Minibinder mutants against cell division protein ZapA

The target is cell division protein ZapA from Alphaproteobacteria.

Target sequence: MAQVTVSVSDRSYTLACASGEEARLKELADYVDSKVAYLKEKLGHLSEGRALLMAAIMITDELQDVKAGHGDTMPLSTGLSEETVAGLMNDVAAELETIAAE

Starting binder: SDAGLSPEERKERRRQILRDALIQSQFEFLINKIRGLLRKIAAQPPEEREGTVEEALEALRELLVVFEENGLTGFAEQAKGFMEQARAIVA

Nothing here is measured; every structure and every effect on binding is a computed prediction.

Mutant F82E gives a predicted loss of affinity against the starting binder, which remains the running best. F82, on binder helix 3, rests on the target's M89, V92, A93 and L96. With glutamate there, the binder cannot be placed reliably, so its new contacts are unknown. The likely cause is the cost of burying a charge in a hydrophobic patch.

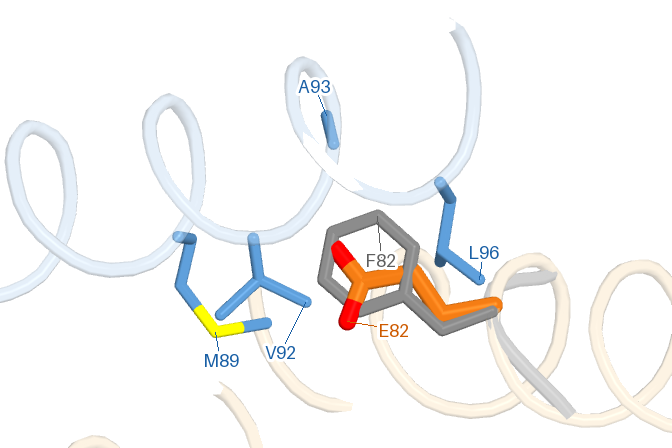
F82E laid onto the earlier pose, with the old side chain gray, the new one orange, and target residues M89, V92, A93 and L96 blue. In every panel, a dashed line is a polar contact in that particular model; only those that persist from model to model count as bonds in the text.

Carrying A21W, the binder is predicted to bind about as well as the running best. A21, on binder helix 1, has no consistent contact, whereas tryptophan reaches the target's M54, I57 and L76. The hydrogen bond from binder Q85 to target E97 disappears, perhaps offsetting the added packing. A mutation that only ties is not carried forward, so A21 stays.

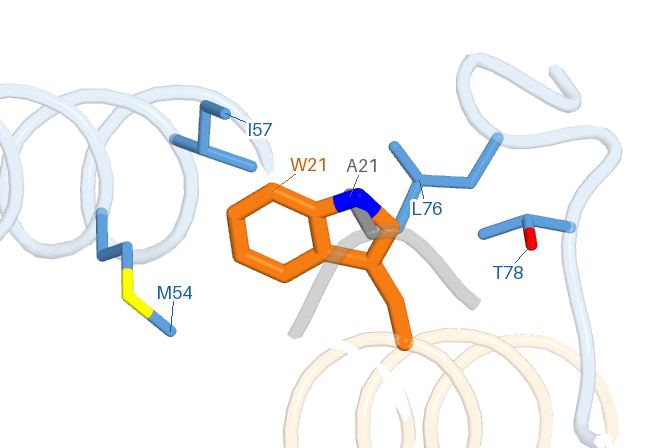
A21W with target residues M54, I57, L76 and T78.

Against the running best, the F29V mutant ties on predicted affinity. Neither side chain at this helix 1 position holds a lasting contact with the target. The binder shifts its pose, but the aromatic ring appears dispensable in this background.

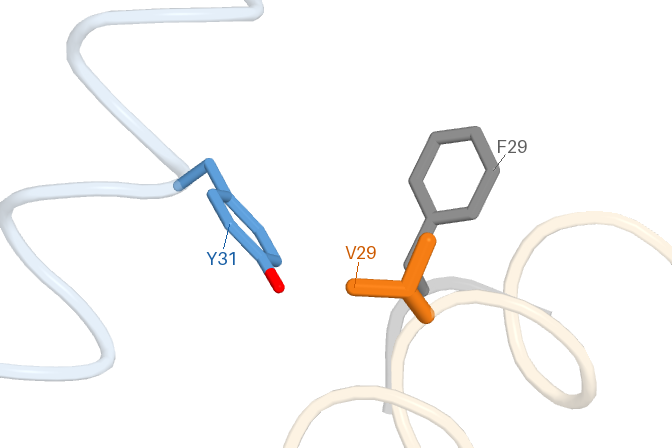
F29V with target residue Y31, the old binder laid onto the new pose.

For F82S, the model expects binding to hold. Serine only grazes the target's V92, A93 and L96, where phenylalanine packs, and no longer reaches M89. Elsewhere, binder I34, A42 and L63 pick up target V92, I99 and M89, respectively, while binder R35 and R39 lose contacts with target E95, and binder Q85 loses its bond to target E97. The new packing may compensate for the missing ring, and the tie suggests that the trouble with F82E is its charge.

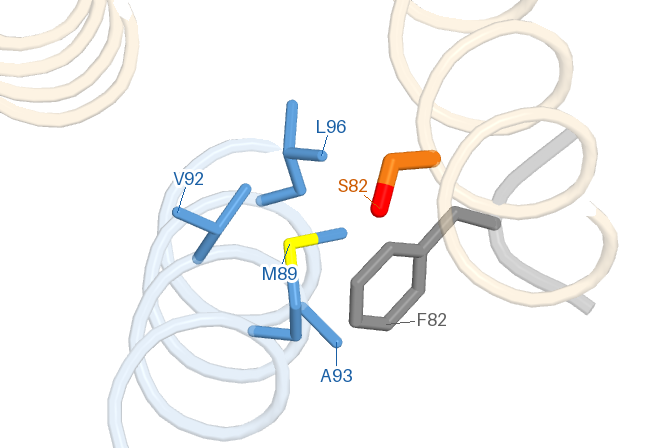
F82S with target residues M89, V92, A93 and L96.

With A86V, the modelled complex seems just as tightly bound as the running best. Alanine and valine both merely brush the target's L96 from binder helix 3, so the extra bulk adds no real packing. The hydrogen bond between binder Q85 and target E97 is again lost without evident cost.

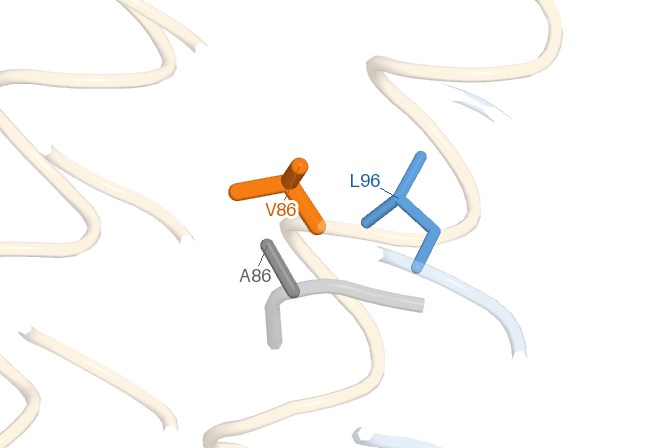
A86V with target residue L96.

Mutant R49K leaves predicted affinity level with the running best. Lysine preserves the salt bridge from binder helix 2 to the target's E102. The pose shifts, bringing binder A21, Q24 and F29 against target M58, Y38 and Y31, respectively, while binder L18 leaves target D61 and binder Q85 loses its bond to target E97. These exchanges may roughly cancel.

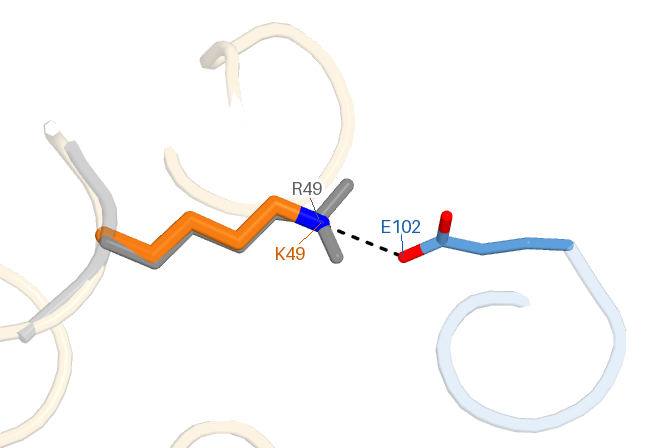
R49K with target residue E102, the old binder laid onto the new pose.

Carrying R15H, the binder is essentially unchanged in predicted binding relative to the running best. R15, on binder helix 1, forms a salt bridge with the target's D65. Histidine gives that up and only skims target D61, which also loses its packing with binder L18. The bridge seems to matter little, possibly because binder K11 also pairs with D65.

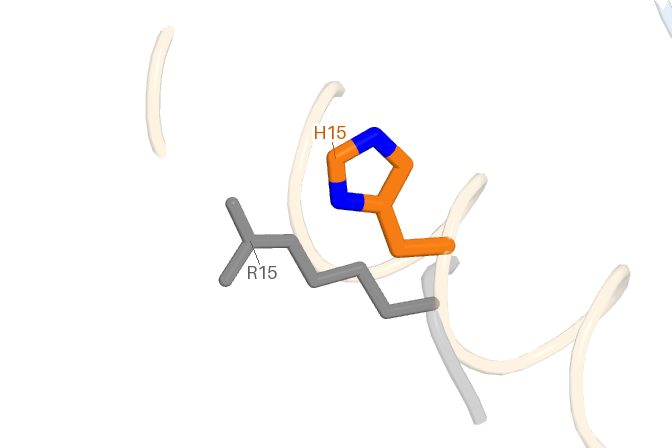
R15H, the old binder laid onto the new pose, with no target residue near enough to draw.

Against the running best, the R49N mutant comes out even on computed affinity. The short, neutral asparagine loses the salt bridge to target E102 and finds no regular partner, and the pose moves. Taken with R49K, this suggests that the ion pair contributes little, as is common for charges exposed to water.

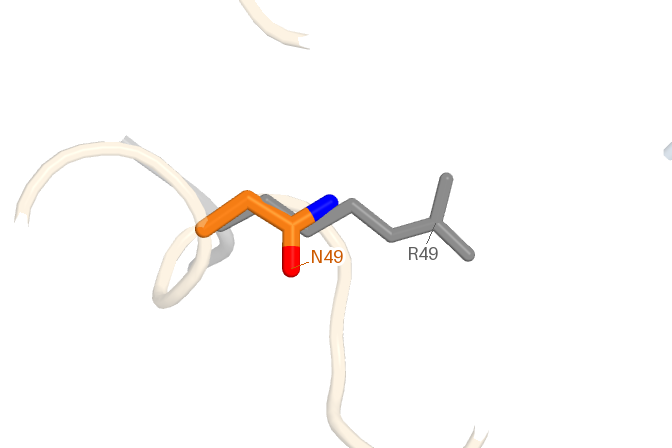
R49N, the old binder laid onto the new pose, with no target residue in range.

For L18T, the model expects binding to rise, and this mutant becomes the running best. L18, on binder helix 1, lies against the target's I57, M58 and D61. Threonine hydrogen-bonds to D61 and packs against both it and target L76. Nearby, binder R19 gains contact with target Y38 and M58, and binder D20 with target L80. A small hydroxyl side chain probably suits the carboxylate better than leucine does, and it may also let its neighbours settle closer.

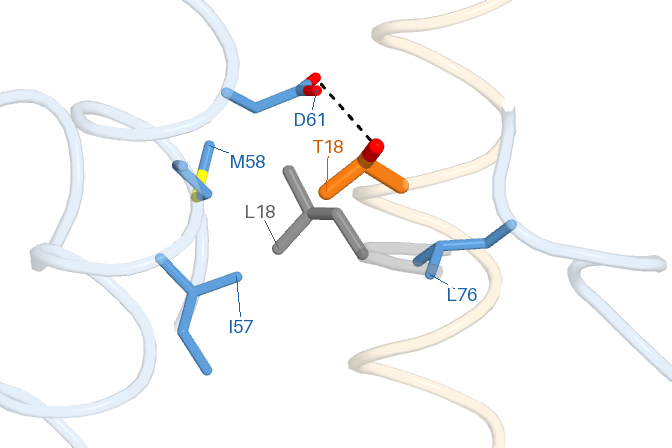
L18T with target residues I57, M58, D61 and L76.

With I31L, the predicted complex seems as tightly bound as the running best, which now carries T18. Both isomers sit against the target's L88 and M89 from helix 1, and binder F75 gains a contact with M89. This hydrophobic patch appears to accept either branching pattern.

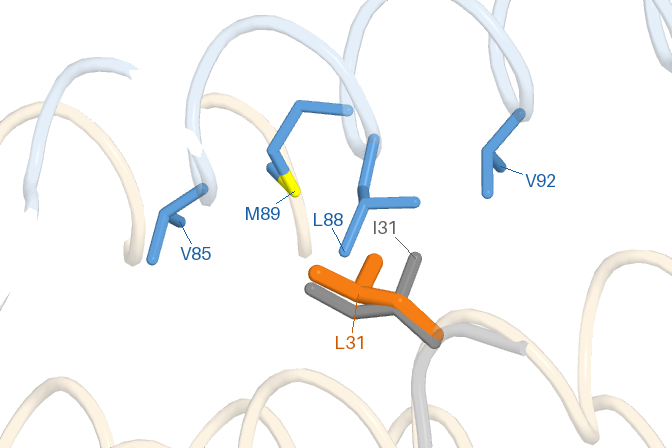
I31L with target residues V85, L88, M89 and V92.

Mutant R35I matches the running best in predicted affinity. R35, on binder helix 1, lies along the target's D91 and V92 and forms a salt bridge with D91. Isoleucine keeps the packing without the charge, and binder R39 gains contact with target E95. Arginine's aliphatic stem may therefore be as useful here as its charged tip.

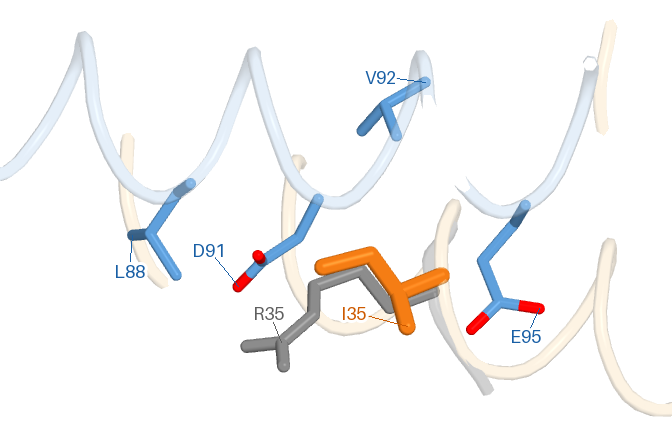
R35I with target residues L88, D91, V92 and E95.

Carrying R35Y, the binder is expected to bind much as the running best does. Tyrosine also gives up the salt bridge, but covers target D91 and V92 and extends to E95, which binder R39 again contacts. Charged, aliphatic and aromatic side chains all seem to serve, and R35 stays.

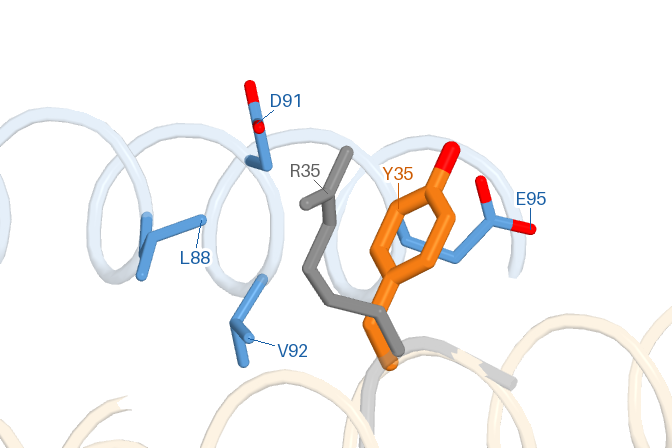
R35Y with target residues L88, D91, V92 and E95.

Against the running best, the E69R mutant wins on predicted affinity, and R69 is carried forward with T18. E69, on binder helix 2, rests against the target's K42. Arginine keeps that contact, adds target G44, and hydrogen-bonds to the backbone of target K40 and E41. These residues lie near the end of a helix, where carbonyl groups often lack partners. The gain plausibly arises because arginine can donate hydrogen bonds to them and glutamate cannot.

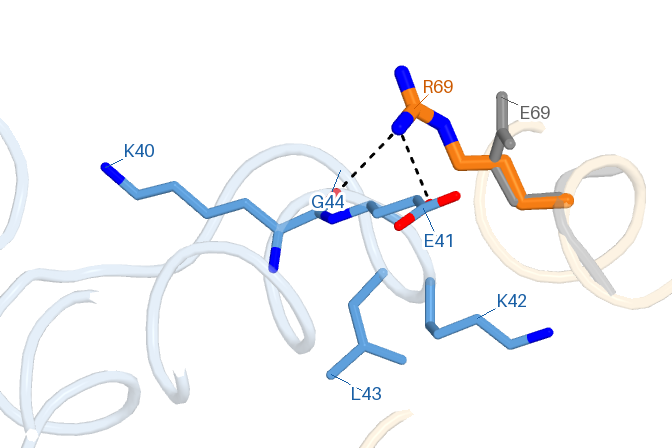
E69R with target residues K40, E41, K42, L43 and G44.

For I17R, the model expects binding to stay at the level of the running best. I17, on binder helix 1, makes only glancing contact with the target's L76, S77 and G79, and arginine just brushes G79. Neither engages this loop closely, which probably explains the indifference.

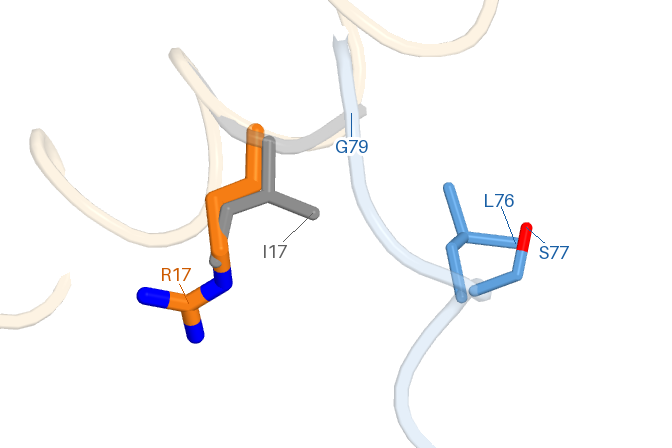
I17R with target residues L76, S77 and G79.

With E28T, the computed complex seems neither tighter nor looser than the running best. Both side chains lean on the target's L88 from binder helix 1, so the negative charge appears unnecessary. Binder R14 loses contact with target T73, and binder I23 with target L80, without a clear penalty.

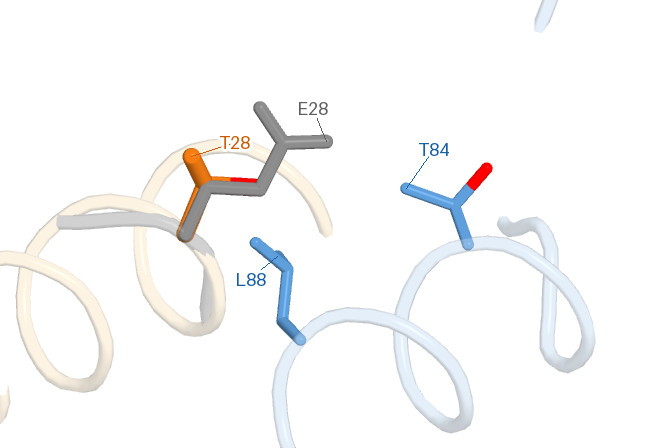
E28T with target residues T84 and L88.

Mutant F27I brings a predicted gain in affinity and becomes the running best. Phenylalanine and isoleucine both meet the target's V85 from binder helix 1. Elsewhere, binder R14 parts from target T73, and binder I23 from target K42 and L80. The contacts do not explain the gain, although the smaller side chain may fit more easily.

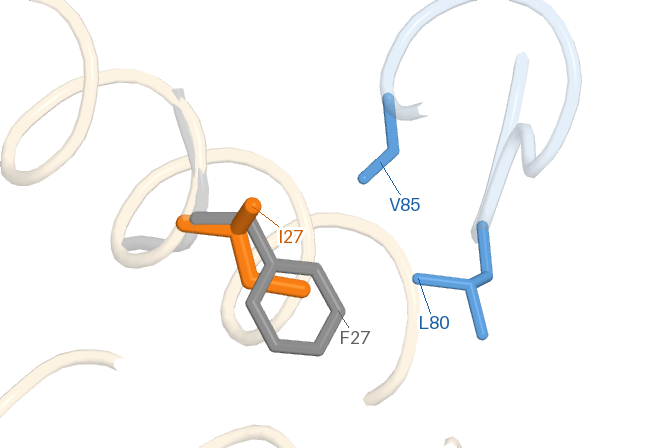
F27I with target residues L80 and V85.

The best design overall carries L18T, E69R and F27I. It is predicted to bind far better than the starting binder, and its interface is modelled with confidence.

Final binder: SDAGLSPEERKERRRQITRDALIQSQIEFLINKIRGLLRKIAAQPPEEREGTVEEALEALRELLVVFERNGLTGFAEQAKGFMEQARAIVA

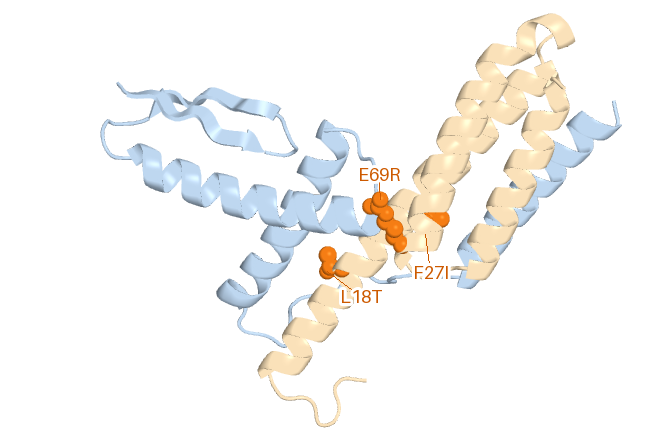
The whole final complex, with the target pale blue, the binder pale orange, and the side chains from L18T, F27I and E69R as orange spheres.

The predictions favor a binder that lays hydrophobic side chains along the target helix from V85 to I99. Binder I27, I31, F67 and F75 cover the stretch around target V85 and M89, while binder L38, I41, F82 and I89 continue toward target L96 and I99. Isoleucine is preferred to phenylalanine at binder position 27, and isoleucine or leucine serves at 31. Binder L22 covers a separate patch formed by target M54, I57 and M58.

They also favor well-placed hydrogen-bond donors: a small hydroxyl side chain at binder position 18 for target D61, and arginine at 69 for the backbone of target K40 and E41. The salt bridges from binder positions 15, 35 and 49 each appear dispensable when removed singly, and extra bulk at 21 or 86 brings no predicted benefit. The thing to avoid is a negative charge at binder position 82, where the target's hydrophobic surface tolerates phenylalanine or serine but disfavors glutamate.